# Fitting a minibinder to an Lrp/AsnC family regulator

Let's begin with the surface our binder covers. On one side lies a helix, offering a methionine and some charged side chains. Beside it runs a strand with backbone groups available for hydrogen bonding, which leads into a loop carrying a tyrosine. This patch belongs to our target, an Lrp/AsnC family leucine-responsive transcriptional regulator from Motilibacter peucedani.

Here is the target sequence: MTCTVPVVPTNPRLTLDRTDGLIVECLQRDARMSIADLARTVSLSSSATAERLRRLLEAGVITGYSAVLSPESLGYQITAFVRVAYPSGTYKPFHDLLDSTPEIVEAHHVTGNECFIVKTLARSMKDLERITGRLATLGSITTHVVYSSPLPRRNLAPAAE

And here is our starting design, a helical minibinder of 78 residues: DPYDRLKDEVLEEADEVSARNPAAEMTLPRLVNAFLNLYHARAWARRQGIATPASLRRIEAELDALYRQIMAAVERGR

Modelled complex:
Amino acid sequence: MTCTVPVVPTNPRLTLDRTDGLIVECLQRDARMSIADLARTVSLSSSATAERLRRLLEAGVITGYSAVLSPESLGYQITAFVRVAYPSGTYKPFHDLLDSTPEIVEAHHVTGNECFIVKTLARSMKDLERITGRLATLGSITTHVVYSSPLPRRNLAPAAE
Amino acid sequence: DPYDRLKDEVLEEADEVSARNPAAEMTLPRLVNAFLNLYHARAWARRQGIATPASLRRIEAELDALYRQIMAAVERGR
């Protein structure tokens, strides 16, 4: 199996070595890990670890840091995926709707007969209808309410070589 | 449009049941979602002028049946 992931490498064609892999693994588990603790974990000096981290940030391998929040703790009782069959034309109205609807947390332009898939949070079924009703002005929609999430998110590993 | 009123009613009743019975089974959210999907399909087809009268009657019959199922589930949750 070849390592060349499609073709568009992390820029500039950055190849992650084993130590880079360990660094990103650690930081995905605990982004608040100190340079000293990270260095001990990957068996490097603090300065060498800091240099590797700087390079990963500059190359865009690490795109940022953020807190991970519980939607339920913020008052969102519902998660739903909405498929929008968007008629031909410009996508500006869809982009404008995304910009004005903070409850929509993901949107993807996809292949097939649904042009977009949107992930949204909502406080109630009435709140969900308010959000999906806005999408329904742009296209034919189908909403899938999430009952449970057996795998909400997994940390990333470099693609196998 | 009579289905706008039904939509508002099913949303209000479902939210009230959920507030009283937070551990309620998922039957009601499932039925309300199915109703909303058909409600939006009907609204889209009418706005675009692409539905036949027969296809609209079929959707409306299914909306009516879902409404009855929803109201029965609301009664059980009271």
């Amino acid at each position: 199996m070849t390592c060349t992931v499609p073709v568009v490498p992390t820029n500039p064609r950055l190849t992650l070595d084993r130590t880079d892999g360990l660094i990103v693994e650690c930081l995905q588990r605990d982004a608040r890990m100190s340079i000293a603790d990270l260095a001990r974990t990957v068996s490097l000096s603090s300065s060498a670890t800091a240099e590797r981290l700087r390079r990963l940030l500059e190359a865009g391998v690490i795109t940022g840091y953020s807190a991970v929040l519980s939607p339920e703790s913020l008052g969102y009782q519902i998660t739903a995926f909405v498929r929008v069959a968007y008629p031909s034309g410009t996508y500006k109205p869809f982009h404008d709707l995304l910009d004005s609807t903070p409850e929509i947390v993901e949107a993807h332009h996809v292949t097939g007969n649904e042009c977009f898939i949107v992930k949204t949070l909502a406080r109630s079924m009435k709140d969900l209808e308010r959000i999906t009703g806005r999408l329904a002005t742009l296209g034919s929609i189908t909403t899938h309410v999430v009952y449970s999430s057996p795998l909400p998110r997994r940390n990333l590993a470099p693609a196998a070589e | 449009d009579p289905y706008d009123r039904l939509k508002d009613e099913v949303l209000e009743e479902a939210d009230e049941v959920s507030a009283r019975n937070p551990a309620a089974e998922m039957t009601l959210p499932r039925l309300v979602n199915a109703f909303l999907n058909l409600y939006h399909a009907r609204a889209w087809a009418r706005r675009q002028g692409i539905a036949t009268p027969a296809s609209l009657r079929r959707i409306e019959a299914e909306l009516d049946a879902l409404y009855r199922q929803i109201m029965a589930a609301v009664e059980r949750g009271r």

The binder's first helix meets the target's helix, while its second reaches both that helix and the strand. Every structure I describe is a computed model, so take every effect on binding as a prediction rather than a measurement.

## 1. Arg30→Gln

We start on the binder's second helix with Arg30→Gln, where the arginine only grazes the target's Tyr147. Computed binding goes down, and we keep the starting design. The glutamine variant has no reliable placement on the target, and so faint an original contact does little to explain the loss.

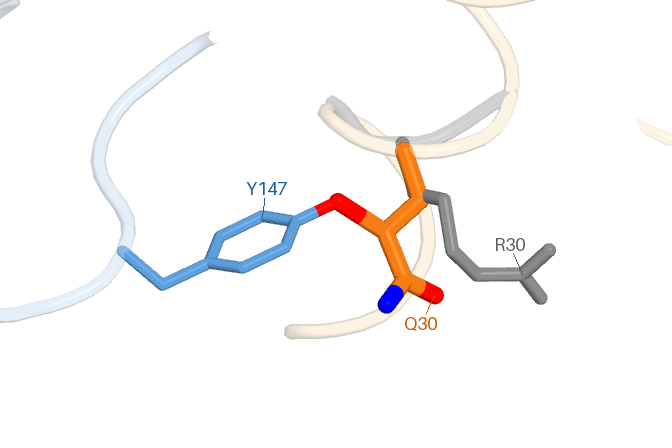
Arg30→Gln near the target's Tyr147, with the old side chain in gray, the new one in orange and the target residue in blue. Throughout, dashed lines are the polar contacts of just the one model drawn; the description keeps to bonds found in a majority of the models.

## 2. Lys7→Gln

Over on the first helix, Lys7→Gln replaces a lysine that lies against the target's Glu129 and forms a salt bridge with it. This design is a far poorer predicted binder, and we set it aside. Its new contacts are uncertain, but glutamine is neutral, so losing the charge pair is a likely cause.

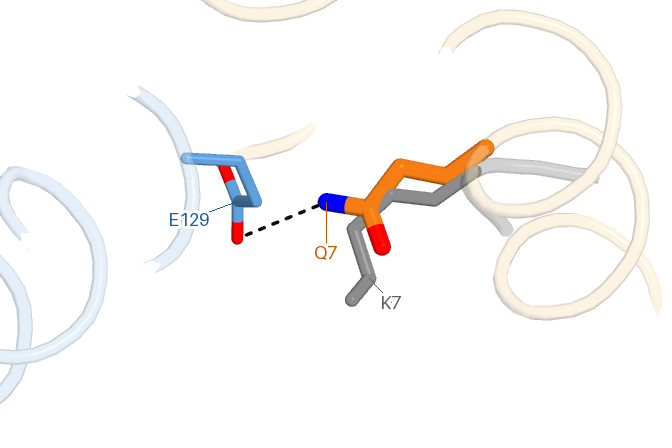
Lys7→Gln beside the target's Glu129.

## 3. Leu36→Asn

The target's Glu129 also touches a leucine on the binder's second helix, the site of Leu36→Asn. The modelled interaction gets much weaker, so leucine stays. With no dependable pose, I can only suggest why: asparagine is more polar and less comfortable in a helix, which may disturb the packing.

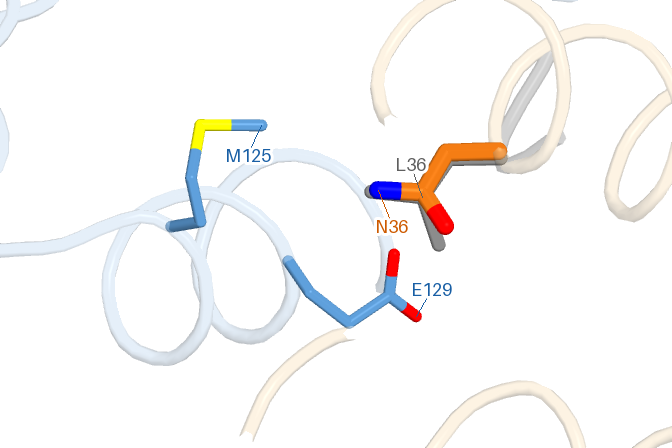
Leu36→Asn with the target's Met125 and Glu129.

## 4. Trp44→Thr

Farther along that helix comes Trp44→Thr. The tryptophan spreads across the target's Pro87 and the strand residues Leu138, Gly139 and Ser140. The swap is predicted to impair binding severely, and is dropped. We can't tell how the variant sits, but a small, branched threonine probably cannot cover the same surface.

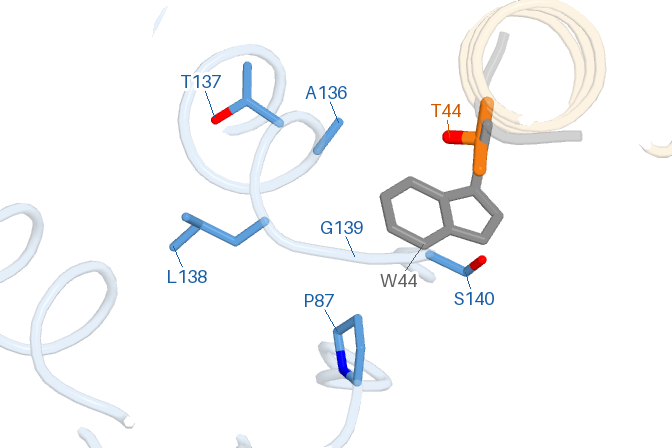
Trp44→Thr with the target's Pro87 and Ala136 through Ser140.

## 5. Asn33→Glu

Now consider Asn33→Glu, also on the second helix. The asparagine hydrogen-bonds to the backbone of the target's Thr143 and rests against its Val145. Computed binding is essentially unchanged, so we stay with the starting design.

Glutamate contacts the target's His144 and Val145, with a hydrogen bond modelled to the Val145 backbone, and the binder's Asp15 now meets the target's Met125. One set of contacts seems to substitute for another.

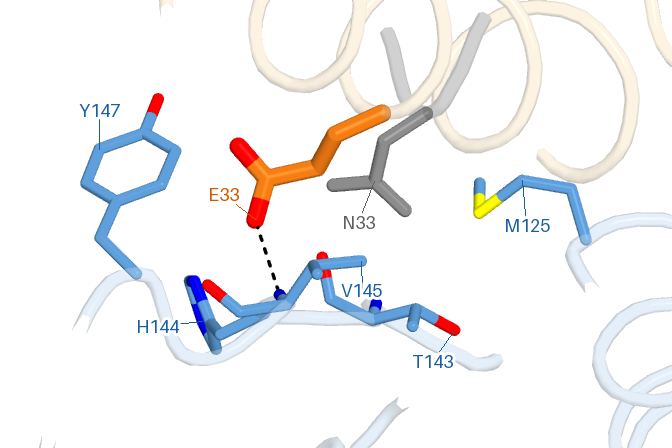
Asn33→Glu with the target's Met125, Thr143, His144, Val145 and Tyr147.

## 6. Trp44→Leu

Trp44→Leu puts an aliphatic side chain where the binder's tryptophan covers the target's Pro87 and Leu138 through Ser140. Computed binding goes down sharply, and we keep tryptophan. No trustworthy pose emerges. Taken with the threonine result, this suggests that hydrophobicity alone is insufficient and that the broad, flat ring matters.

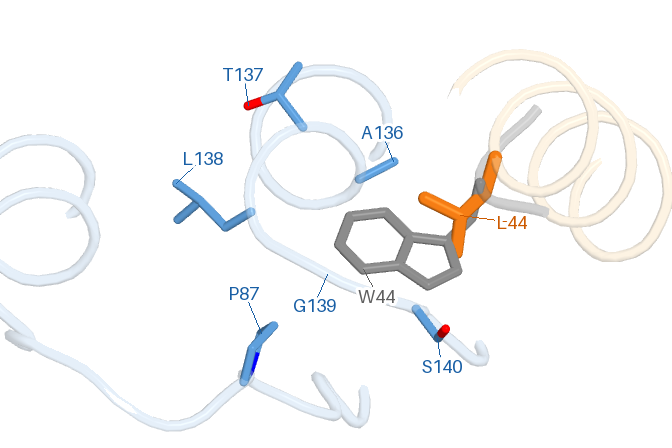
Trp44→Leu with the target's Pro87 and Ala136 through Ser140.

## 7. Asn37→Gln

Asn37→Gln lengthens a second-helix side chain by one methylene. The asparagine sits against the target's Thr142 and Thr143, hydrogen-bonding to the latter's backbone. The swap is predicted to diminish binding, and we leave it behind. The new geometry is unresolved, but the same amide on a longer arm may line up less well with the strand.

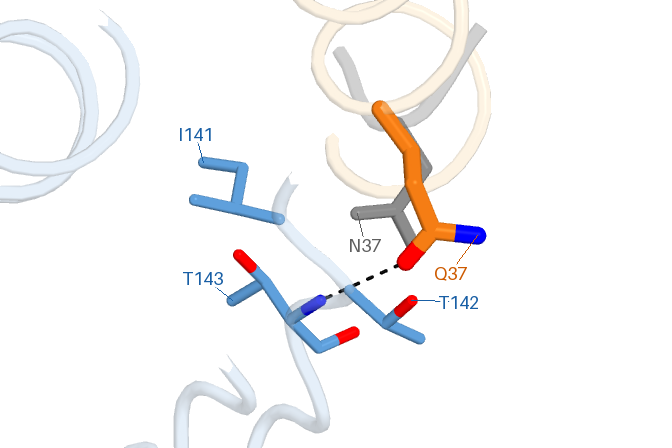
Asn37→Gln beside the target's Ile141, Thr142 and Thr143.

## 8. Lys7→Gly

Back on the first helix, Lys7→Gly removes the side chain that pairs with the target's Glu129. The modelled interaction gets weaker, so lysine remains. The variant cannot be placed reliably, though a missing positive charge fits both swaps here. Why glycine costs less than glutamine is unexplained.

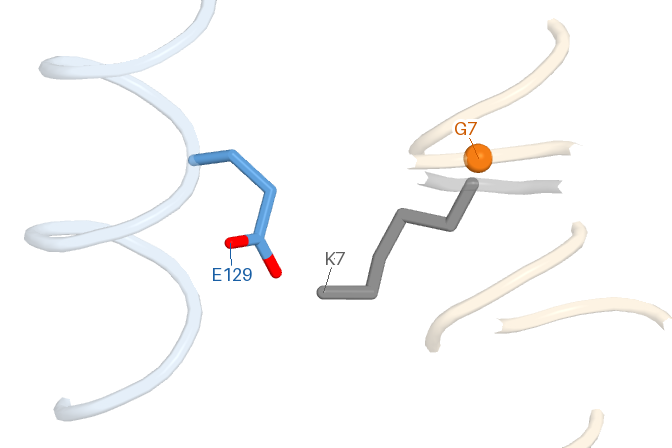
Lys7→Gly beside the target's Glu129.

## 9. Asn33→Lys

Asn33→Lys brings a long, positive side chain to the spot where asparagine meets the target's Thr143 backbone and Val145. The result is a much poorer predicted binder, and the starting design stands. We have no credible contacts to inspect. Since glutamate is tolerated, being charged is unlikely to be the whole problem; lysine's positive sign or greater reach may suit this strand badly.

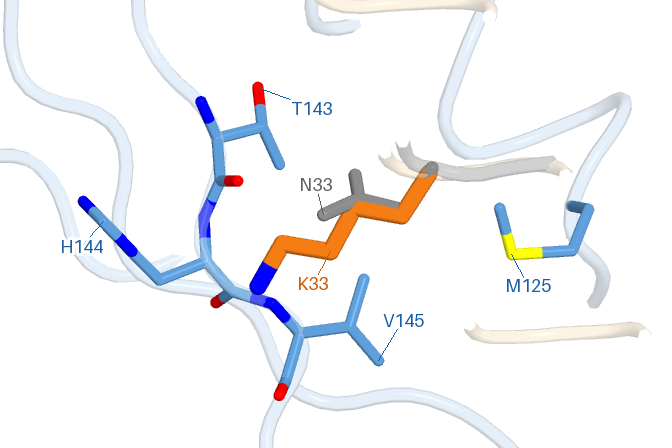
Asn33→Lys, laid onto the earlier design's pose, with the target's Met125 and Thr143 through Val145.

## 10. Arg30→Tyr

With Arg30→Tyr, an aromatic ring replaces the arginine that skims the target's Tyr147. Computed binding goes up, and this becomes the best design so far. The binder's Tyr30 now rests against that loop tyrosine. A ring plausibly offers it a firmer packing surface than flexible arginine or glutamine can. We carry Tyr30 forward.

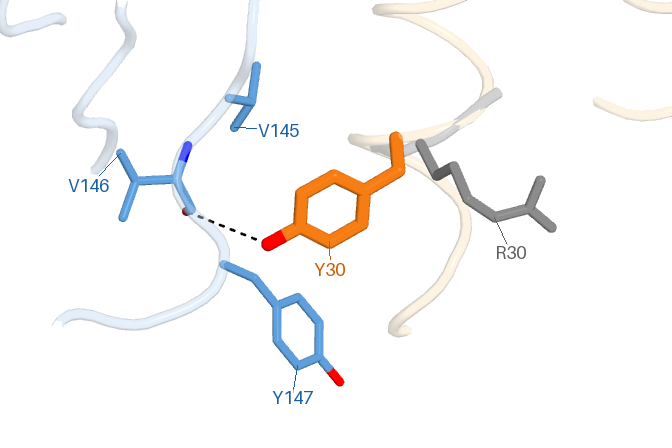
Arg30→Tyr with the target's Val145, Val146 and Tyr147.

## 11. Asn33→Gln

On this new background, Asn33→Gln extends the amide that bonds to the target's Thr143 backbone and touches its Val145. The swap is predicted to impair binding, so asparagine stays.

Glutamine lies along the target's Thr143, His144 and Val145, bonding to the Val145 backbone instead, while the binder's Asp15 reaches the target's Ser124 and Met125. Notice that added contacts need not help. Glutamate makes a similar shift at no apparent cost, so the contacts alone don't explain this loss.

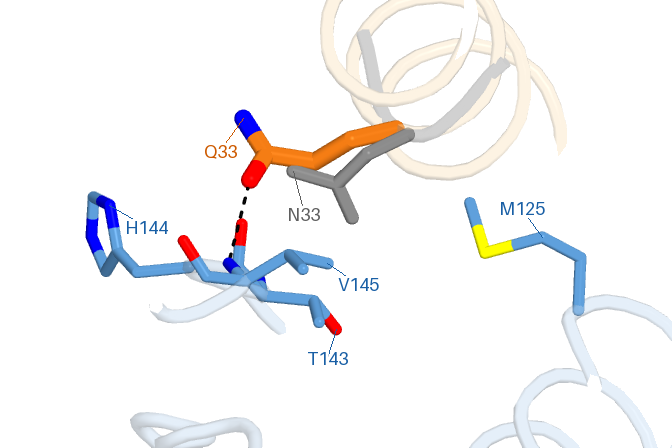
Asn33→Gln with the target's Met125 and Thr143 through Val145.

## 12. Pro29→Leu

Early in the second helix, Pro29→Leu changes a proline that hardly reaches the target's Met125. The modelled interaction gets much stronger, and Leu29 joins Tyr30 in the best design so far.

Leucine nestles against the target's Met125 and Val145. On the binder's first helix, Ala14 gains contact with that methionine, and Asp15 with both it and the target's Ser124. Leucine probably fills a hydrophobic gap between the target's helix and strand. Removing proline may also steady the binder's helix, and this swap cannot separate those effects.

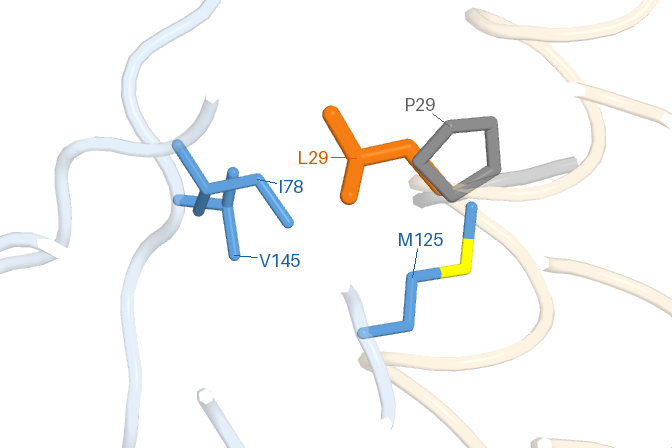
Pro29→Leu with the target's Ile78, Met125 and Val145.

## 13. Trp44→Gln

Trp44→Gln offers a flexible, polar side chain in place of the ring lying over the target's Pro87 and Leu138 through Ser140. This is a poorer predicted binder than the best design so far, which keeps its tryptophan.

Of that target patch, glutamine touches only Ser140. Elsewhere, the binder's Tyr30 picks up contact with the target's Tyr147, but its His40 loses a hydrogen bond to the target's Glu129. Reduced coverage is the likely theme for threonine, leucine and glutamine alike.

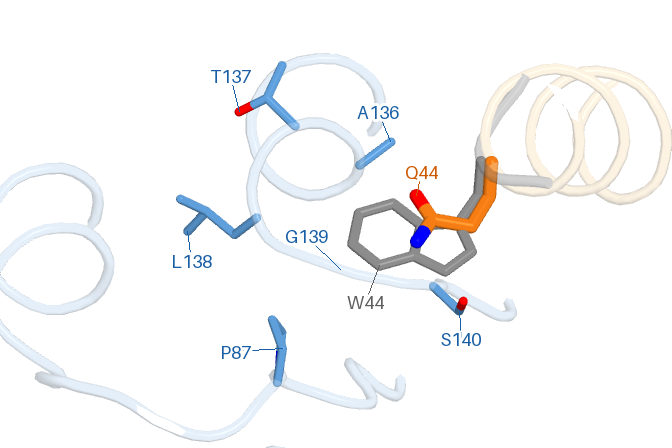
Trp44→Gln with the target's Pro87 and Ala136 through Ser140.

## 14. Glu25→Phe

Near the start of the second helix, Glu25→Phe replaces a glutamate in only glancing contact with the target's Met125. The swap is predicted to boost binding, and we add it to the best design so far.

Phenylalanine settles against the target's Gln77, Ile78 and Met125, and the binder's Asn33 gains packing against the target's Thr143. The ring presumably suits this largely nonpolar corner better than a carboxylate does.

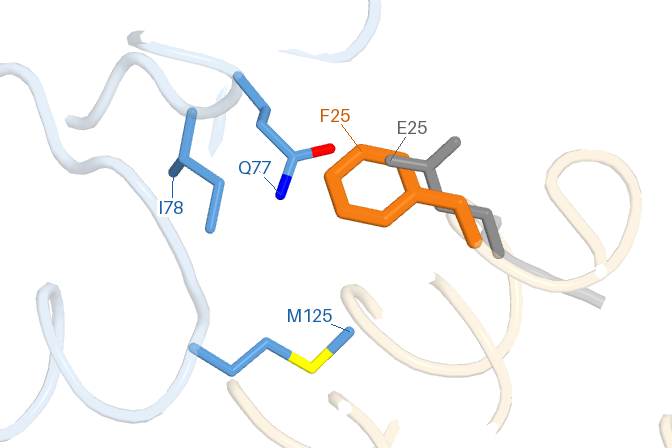
Glu25→Phe with the target's Gln77, Ile78 and Met125.

## 15. Asn33→Gly

Asn33→Gly takes away the side chain that now touches the target's Thr143 and Val145 and bonds to the Thr143 backbone. Computed binding goes down, and we retain asparagine. Glycine makes no lasting contact with the target. The lost hold on the strand is a likely reason, perhaps along with a more flexible helix.

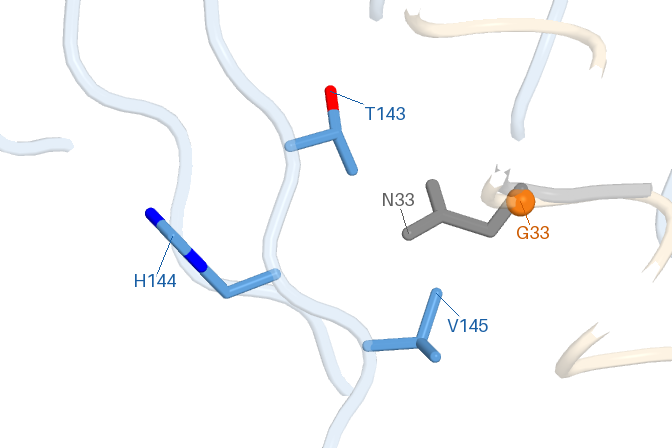
Asn33→Gly beside the target's Thr143, His144 and Val145.

## 16. Arg47→His

Toward the far end of the second helix, Arg47→His replaces an arginine that hydrogen-bonds to the backbone of the target's Ala136. Predicted binding holds about level, and the swap is not adopted. Histidine has no persistent target contact, which suggests that the arginine's bond contributes little.

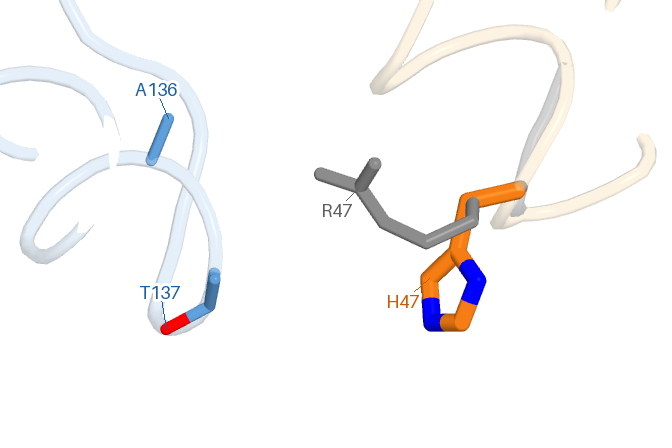
Arg47→His near the target's Ala136 and Thr137.

## What this target wants from a binder

The best design overall combines Glu25→Phe, Pro29→Leu and Arg30→Tyr. It is a far better predicted binder than the start, and its interface is modelled with confidence.

Here is its sequence: DPYDRLKDEVLEEADEVSARNPAAFMTLLYLVNAFLNLYHARAWARRQGIATPASLRRIEAELDALYRQIMAAVERGR

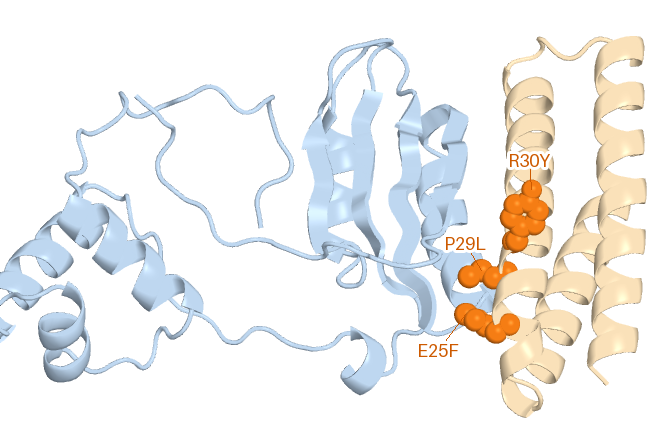
The whole final complex, with the target in pale blue, the binder in pale orange and the side chains that differ from the start as orange spheres.

So what should you take away? The predictions favor substantial hydrophobic side chains early in the binder's second helix. Leu29, whose introduction brings the largest gain, ends up against the target's Ile78, Met125 and Val145. The binder's Phe25 extends that cover to the target's Gln77, and its Tyr30 supplies a ring for the target's Tyr147.

They also favor keeping several original binder residues: positive Lys7 and nonpolar Leu36 against the target's Glu129, broad Trp44 over the target's Pro87 and neighboring strand, and the short amides Asn33 and Asn37 at the target's Thr143 backbone. Binder position 47 looks more forgiving, at least toward histidine.

The things to avoid in the binder are a neutral residue at 7, glutamine at 30 or 37, polar asparagine at 36, a smaller side chain at 44, and lysine, glutamine or glycine at 33, although glutamate is tolerated there. In these models, binding improves when the existing anchors are preserved and marginal contacts become close packing.